Redesigning a minibinder for an ant Nudix protein

The target was nucleoside diphosphate-linked moiety X motif 19 from ants (Formicidae), possibly a single domain of it: MKAWQDAATLILAARHGQSCGRALSPAVHNYKLLCLKRHQKSSFMPGLYVFPGGTVDQADADLKWCKHLAAFGLDGDRLACLVPKTSSRPQIYQTKKNELLKEVSLRITAIRETFEECGILICRREKHRDAATGWAEHVSVPKSELRTWQSRVHDDATEFLNLCEKFECYPDLWALHEWRNWLTPTTAYEKRFNTAFYLTCMPHVPHAEYEAKEMEDLKWDTPDKLSSMGITFPPPQQCEIAHLTKIKSIDSLLNVAVKRNEEGAQLFLPVRFRMKDGTIQVLPGDTMYPDEASLVEKQLIDRSDITMSDFQKITAVKNRAEFHDSKVDVIFTDNGEDNCVAFPIPGYSKVAYGDKKTENKS

The starting minibinder: MKSVKDEILEIAKKFVEEMKEMPLKDAIEELIKELEKKLPKIKDPELRKEVEKLIDDLKGFLKAGADFYAMIIVDTLIVKLEQ

This is the structural model for those sequences.
Amino acid sequence: MKAWQDAATLILAARHGQSCGRALSPAVHNYKLLCLKRHQKSSFMPGLYVFPGGTVDQADADLKWCKHLAAFGLDGDRLACLVPKTSSRPQIYQTKKNELLKEVSLRITAIRETFEECGILICRREKHRDAATGWAEHVSVPKSELRTWQSRVHDDATEFLNLCEKFECYPDLWALHEWRNWLTPTTAYEKRFNTAFYLTCMPHVPHAEYEAKEMEDLKWDTPDKLSSMGITFPPPQQCEIAHLTKIKSIDSLLNVAVKRNEEGAQLFLPVRFRMKDGTIQVLPGDTMYPDEASLVEKQLIDRSDITMSDFQKITAVKNRAEFHDSKVDVIFTDNGEDNCVAFPIPGYSKVAYGDKKTENKS
Amino acid sequence: MKSVKDEILEIAKKFVEEMKEMPLKDAIEELIKELEKKLPKIKDPELRKEVEKLIDDLKGFLKAGADFYAMIIVDTLIVKLEQ
Repeated sequence: MKAWQDAATLILAARHGQSCGRALSPAVHNYKLLCLKRHQKSSFMPGLYVFPGGTVDQADADLKWCKHLAAFGLDGDRLACLVPKTSSRPQIYQTKKNELLKEVSLRITAIRETFEECGILICRREKHRDAATGWAEHVSVPKSELRTWQSRVHDDATEFLNLCEKFECYPDLWALHEWRNWLTPTTAYEKRFNTAFYLTCMPHVPHAEYEAKEMEDLKWDTPDKLSSMGITFPPPQQCEIAHLTKIKSIDSLLNVAVKRNEEGAQLFLPVRFRMKDGTIQVLPGDTMYPDEASLVEKQLIDRSDITMSDFQKITAVKNRAEFHDSKVDVIFTDNGEDNCVAFPIPGYSKVAYGDKKTENKS
Repeated sequence: MKSVKDEILEIAKKFVEEMKEMPLKDAIEELIKELEKKLPKIKDPELRKEVEKLIDDLKGFLKAGADFYAMIIVDTLIVKLEQ
């Protein structure tokens, strides 16, 4: 019996602003990320901003895809090239009998969900060639048909293959780079998800229309803006946005994504630490991450004897999220330096309006 | 007889169990109602201030769609009350 539901998520980055010449400072991102606000009535993370994505559908792994993909030069040997050459693969990538490789089907999930949620069809028309650049392409769906197709695919995932057949295109599988595998903590109160995160770079911001049954807003913004604007993200999105604040160039981001794809996505299962003054989610790579973290057995590490500040002092290499009263601090060590990206918690009680202390002169 | 502090701890632990079985927004609303019922009975000014702040934060989270953070601040309260 499954302890969680499998999902795929797409970190979709698109070039924005002038990247050639000297119009932009090196400290400014030349790309934006796509985020969607989940409808307030959603059964999962209502009202939060998330990257495009959703749960796996059996249609995404259906062998009917094989004939369609082969028509574009993607036979079984070609598709097998998507599998990273590594001795260790997270459980989510274990292919079931009589289904497409997970490396194929999870990418189809991410592409299908991106289309149904925001109308961007990450597909190609040209036959596949080995000399791919790693950049994504998209196919324009005529404006008069777009919302109808989004609705059809939303209601029935088998319609995504029909869409690809109608527009004579195929999912741009090599443009989705394995980025990370997030598994909901064992201490989670709600249904757990095991999510494959892919990263994709587009040369331009495409037209997008969010699907109003599931979403109520759509944003394209830089990692820096997303971290500071006071909107609410789930912890995996916070961590990924925080790390992306340090990668300013989309060309650099693509290079990182290609390299990470060759190595294969790493499993990130946060382990909850209870501290004297708050909660920490500790991630792989942190010095304090336990040697053996169970995927299924509830695991809470009690360090309520010390503060989060004291815990930092005894941690040589950090990779964690600290939950404070008014903010979440994502803390990670990179090249021997500690970085901290703060996410404000919206809705947190502010200093009383009658207190006026913040208006006093220094 | 149970102290008011023990009753608040039980309310917080009940929330943790209920959110496994019902929509998170509904569990938060029930938690707020139960805490508001106990608020007048809290004599300790420090505990009263903490519970008032918790209620305000929970209401703020509901308004902002930040419901996820409710479980974190409730768990922190449980740790504090068990000390």

All structures and binding outcomes here are computational predictions, and none has been measured.

The first round combined K53T and D67G. The binder's Lys53 hydrogen-bonded to the target's Tyr348, while Asp67 only grazed the target's Pro46. The variant was a poorer predicted binder and was dropped. It could not be placed on the target with confidence, so there were no reliable contacts to explain the result.

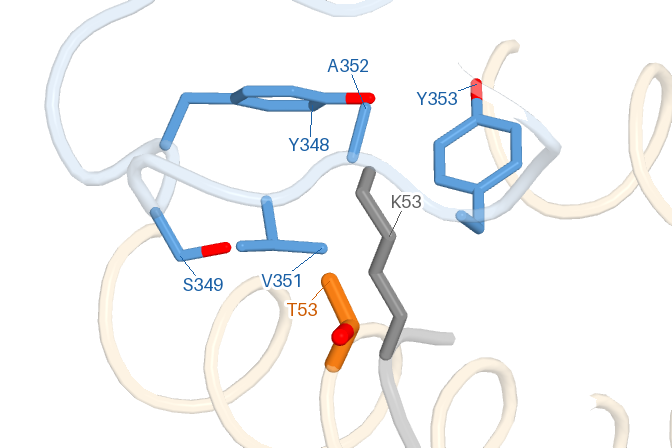
K53T beside the target's Tyr348 and Ser349, with the old side chain in gray, the new one in orange and target residues in blue. Throughout, dashed lines are the polar contacts of just the one model drawn; the description keeps to bonds found in a majority of the models.

Round two tried I72Y in the binder's fourth helix, where the isoleucine rested against the target's Phe323. Predicted binding improved, and this became the parent sequence. Tyr72 kept the Phe323 contact and also reached the target's Thr279. The longer aromatic side chain probably covered this surface more fully, with a hydroxyl suited to its polar edge.

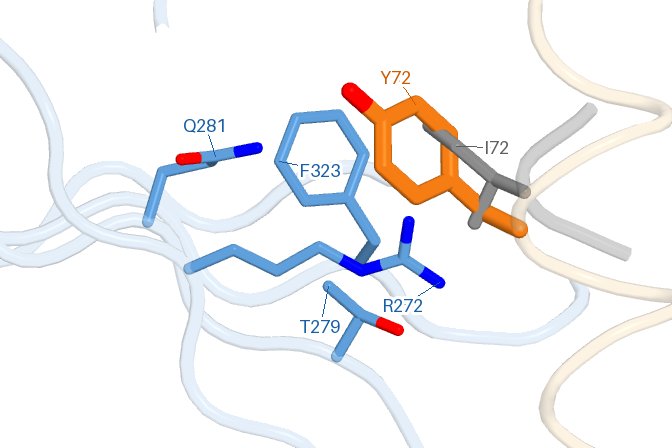
I72Y with the target's Arg272, Thr279, Gln281 and Phe323.

Next came K53A, D56K, A64H and F68I together. In the parent, Lys53 bonded to the target's Asp325 and Tyr348, Asp56 had no lasting partner, and Ala64 and Phe68 lay against the target's Pro346 and Pro235, respectively. The set was expected to enhance affinity, and all four mutations were kept. His64 spanned the target's Pro346 and Gly347, and Ile68 settled against its Leu48 and Thr232, while Ala53 and Lys56 made no consistent contact. Better packing at 64 and 68 may explain the gain, though neither was tested alone. The bonds made by Lys53 were evidently dispensable here.

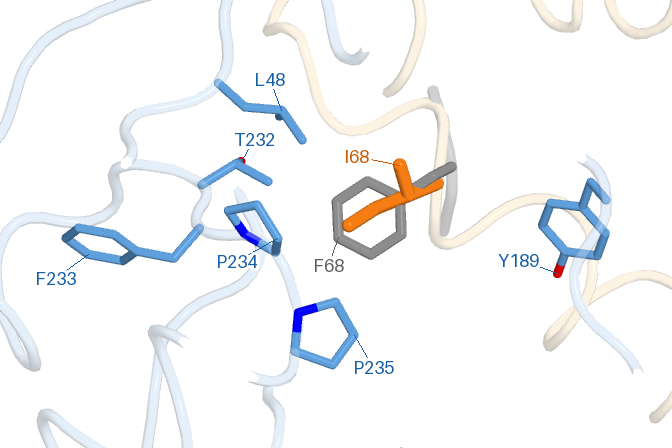
F68I among the target's Leu48, Thr232 and Pro235.

Round four made A66V at the start of the fourth helix, where the alanine touched the target's Pro346. Predicted binding was weaker, so alanine stayed. Valine added a contact with the target's Thr232, but the binder's Ile68 lost Leu48 and its Ile73 lost Phe323. The branched side chain may have nudged the helix out of its seat.

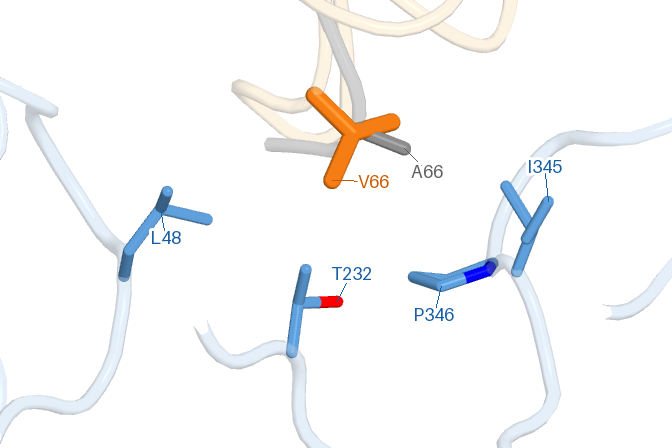
A66V near the target's Thr232 and Pro346.

Round five introduced K20V, K56W, T76F and V79L. Lys20 sat near a like charge, the target's Lys298, and Lys56 had no regular partner. Thr76 skimmed the target's Asp277 and Gly278, and Val79 packed against its Arg274, Lys276 and Ser304. The combination was expected to reduce affinity and was set aside. Val20, Trp56 and Phe76 found the target's Tyr189, Ala352 and Asp277, respectively, while Leu79 retained only Arg274. The lost packing at 79, or a greasy ring against a charged aspartate, could have outweighed the additions.

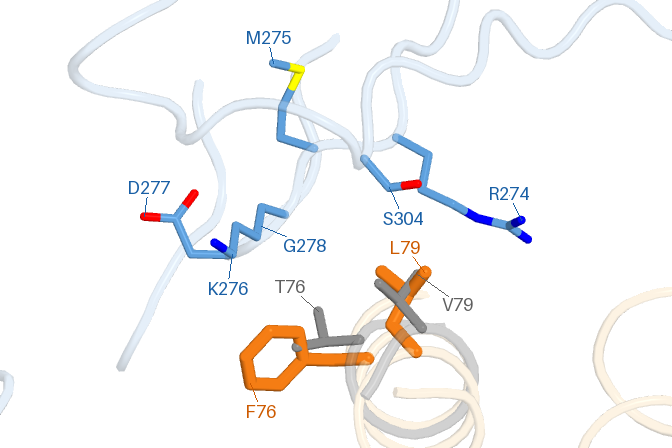
V79L and T76F along the target's Arg274, Lys276, Asp277 and Ser304.

In round six, D75E lengthened a binder side chain that formed salt bridges with the target's Arg272 and Arg274. This was predicted to be damaging, and the parent was retained. Glu75 held Arg272 and hydrogen-bonded to the target's Tyr189, but gave up Arg274, and the binder's Val79 lost Lys276. With the charge unchanged, the likely issue was reach: the shorter aspartate fitted the arginine pair better.

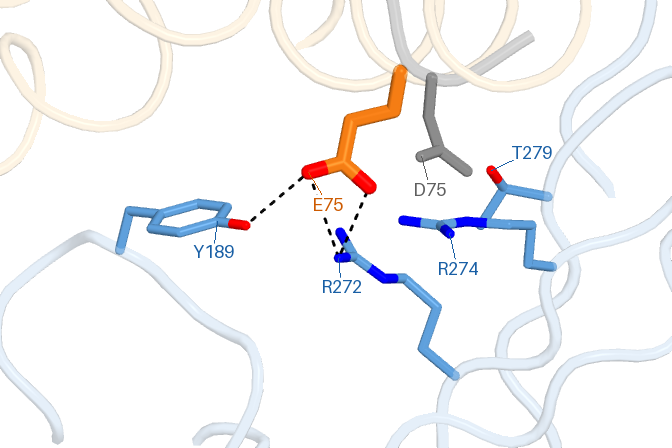
D75E with the target's Tyr189, Arg272 and Arg274.

Round seven paired G65E with Y69G. Gly65, in the loop before the fourth helix, brushed the target's Leu48 and Thr232. Tyr69 nestled against the target's Phe323, Val328 and Ile345 and hydrogen-bonded to its Gln238. Predicted binding was sharply reduced, and the pair was discarded. No dependable binding arrangement emerged. Removing the ring would leave a hydrophobic pocket empty, and glycine also tends to destabilize helices, although the new glutamate may have contributed.

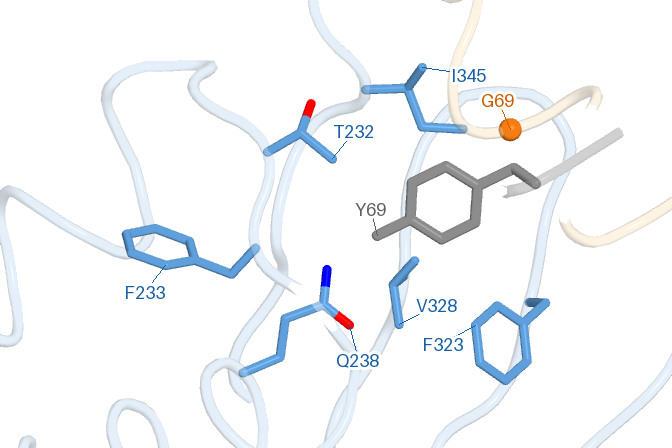
Y69G amid the target's Gln238, Phe323, Val328 and Ile345.

The mutations in round eight were K56R, M71Y, Y72R and I73F. Lys56 still lacked a stable contact. On the target, Met71 touched Tyr189 and Arg272, Tyr72 packed against Thr279 and Phe323 and hydrogen-bonded to Gln281, and Ile73 met Phe323 and Tyr348. The result was a much poorer predicted binder and went no further. Arg56 found no partner, Tyr71 lost Arg272, Arg72 kept only Phe323, and Phe73 traded Phe323 for Asp325. Losing the tyrosine's fit and placing a positive charge near the target's Arg272 were plausible costs, but the mutations could not be separated.

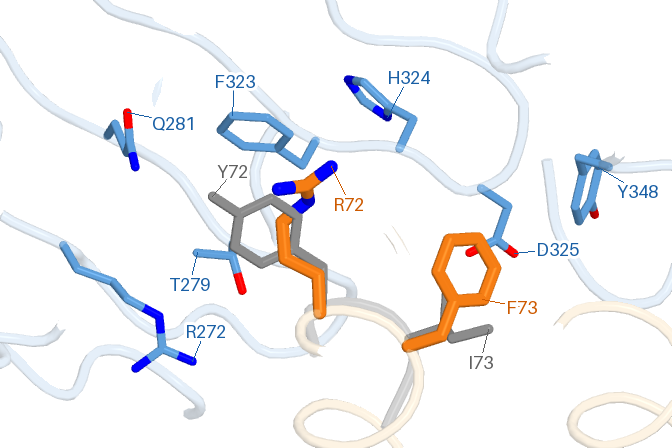
Y72R and I73F near the target's Arg272, Thr279, Gln281, Phe323 and Asp325.

Round nine tested K20R, F61G, M71K and Y72W. Lys20, Met71 and Tyr72 had the neighbors already described, and Phe61, in the third helix, lay across the target's Ile345, Gly347 and Tyr348. Predicted binding was far weaker, leaving the parent in place. The model gave no trustworthy complex. Stripping away the Phe61 ring and putting lysine beside the target's Arg272 both looked chemically unfavorable, though neither could be singled out.

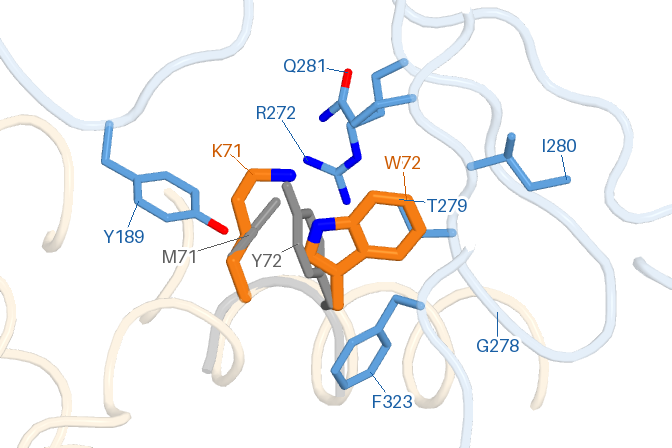
Y72W and M71K, laid onto the parent's pose, near the target's Tyr189, Arg272, Thr279 and Phe323.

Round ten changed only the tyrosine bonded to the target's Gln238 and packed against its Phe323, Val328 and Ile345, with Y69R. This was predicted to be severely damaging and was not kept. Again the binder's position was uncertain. Together with the glycine variant, this suggested that the pocket needs an uncharged ring, which a long, charged side chain cannot replace.

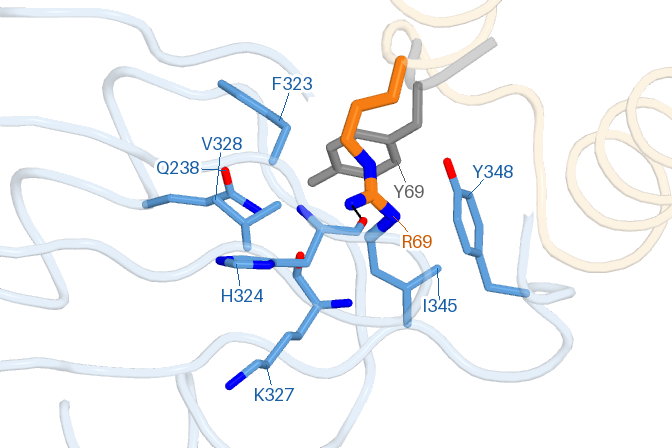
Y69R with the target's Gln238, Phe323, Val328 and Ile345.

Round eleven combined K56M, at a position without a consistent partner, with Y72W, at the tyrosine touching the target's Thr279, Gln281 and Phe323. The pair was expected to reduce affinity greatly, so the parent stood. Met56 reached the target's Ser349, but Trp72 held only Phe323, and the binder's Met71 lost Arg272. Tryptophan, like arginine, failed to reproduce the tyrosine's contacts, making it the likelier cause, although it was never tried alone.

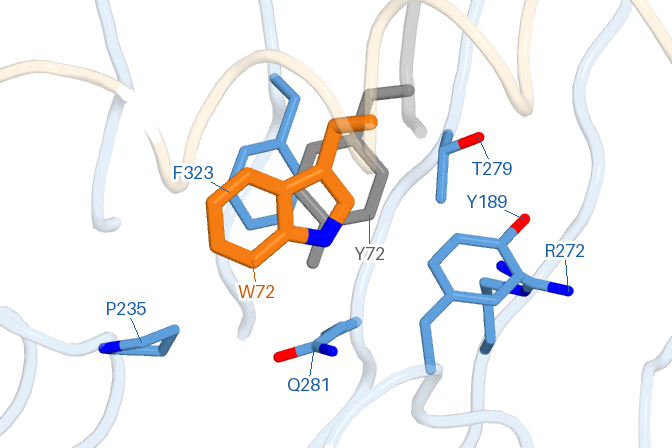
Y72W beside the target's Arg272, Thr279, Gln281 and Phe323.

In round twelve the mutations were V16E and D57N. Val16, in the first helix, had no sustained target contact, while Asp57 packed against the target's Tyr348 and Ser349 and hydrogen-bonded to the serine's side chain and backbone. Predicted binding was stronger, and the variant became the parent sequence. Asn57 preserved the Tyr348 packing and the backbone bond, and Glu16 came just within reach of the target's Arg274. The binder's Tyr69 picked up Thr232, while its Ile73 lost Phe323. These contacts did not clearly explain the gain, though an acid near Arg274 may have helped.

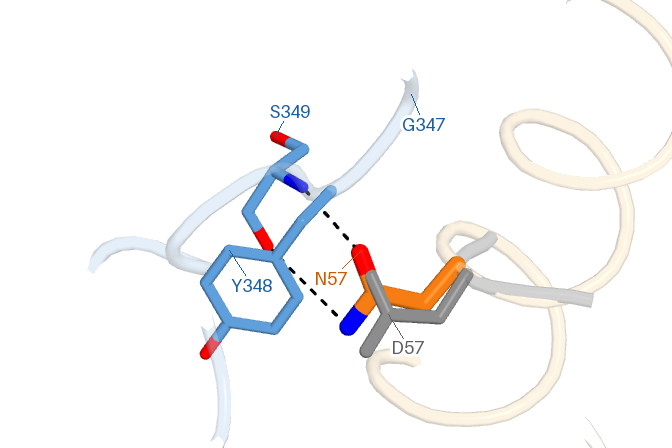
D57N against the target's Gly347, Tyr348 and Ser349.

Round thirteen applied E16S, M19W, K20L and V79L. On the target, Glu16 edged Arg274, Met19 rested on Tyr189, Lys20 lay near Lys298, and Val79 touched Arg274 and Lys276. Predicted binding was reduced, and the mutations were dropped. Yet many contacts appeared: Ser16 hydrogen-bonded to the target's Arg272 and Arg274, and Trp19 and Leu20 packed around its Tyr189. Leu79 gained the target's Met275 and Gly278 but again lost Lys276, and the binder's Lys56 and Gln83 lost Ser349 and Ser304, respectively. The contacts alone did not account for the outcome.

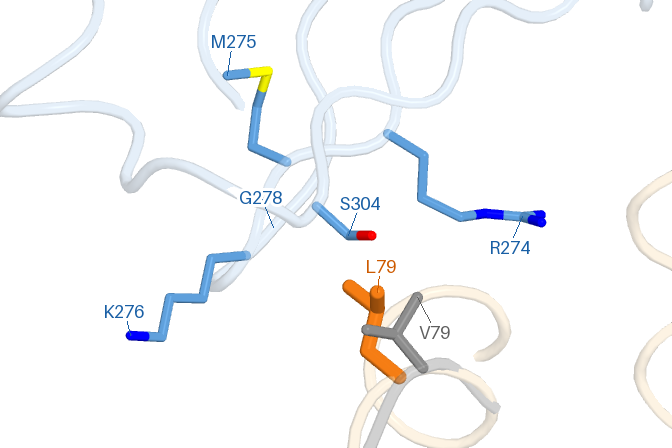
V79L with the target's Arg274, Met275, Lys276 and Gly278.

The best design came from round twelve and carried V16E, K53A, D56K, D57N, A64H, F68I and I72Y. It was a far better predicted binder than the start, with a confidently modelled interface: MKSVKDEILEIAKKFEEEMKEMPLKDAIEELIKELEKKLPKIKDPELRKEVEALIKNLKGFLKHGADIYAMYIVDTLIVKLEQ

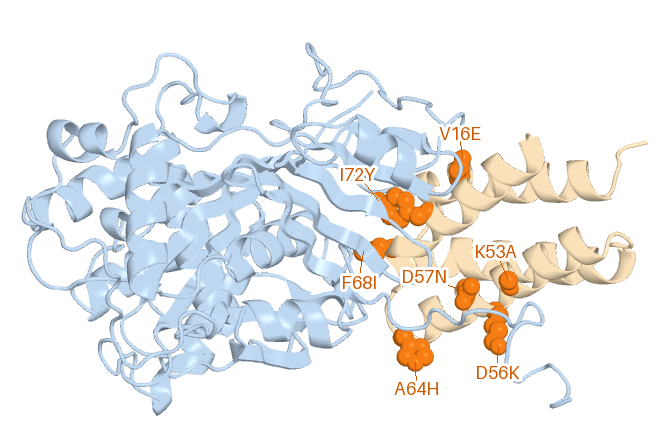
The final complex, with the target in pale blue, the binder in pale orange and side chains that differ from the start as orange spheres.

The predictions favor an interface centered on the binder's fourth helix. Tyr69 fills the target's Phe323, Val328 and Ile345 pocket while bonding to Gln238, Tyr72 covers Thr279 and Phe323, and the short acid Asp75 bridges Arg272 and Arg274. A small residue suits position 66. With less direct support, the models favor Ile68 against the target's Leu48, Met71 against its Tyr189 and Val79 against its Arg274 and Lys276. From the third helix, they favor rings at 61 and 64 and a hydrogen-bonding asparagine at 57, following the target's loop from Ile345 to Ser349.

The predictions argue against arginine or glycine at 69, a longer acid at 75 and valine at 66. Arginine or tryptophan at 72 and leucine at 79 appeared only in poorer combinations. Variants that added hydrophobic bulk around the edges often gained contacts without improving predicted binding.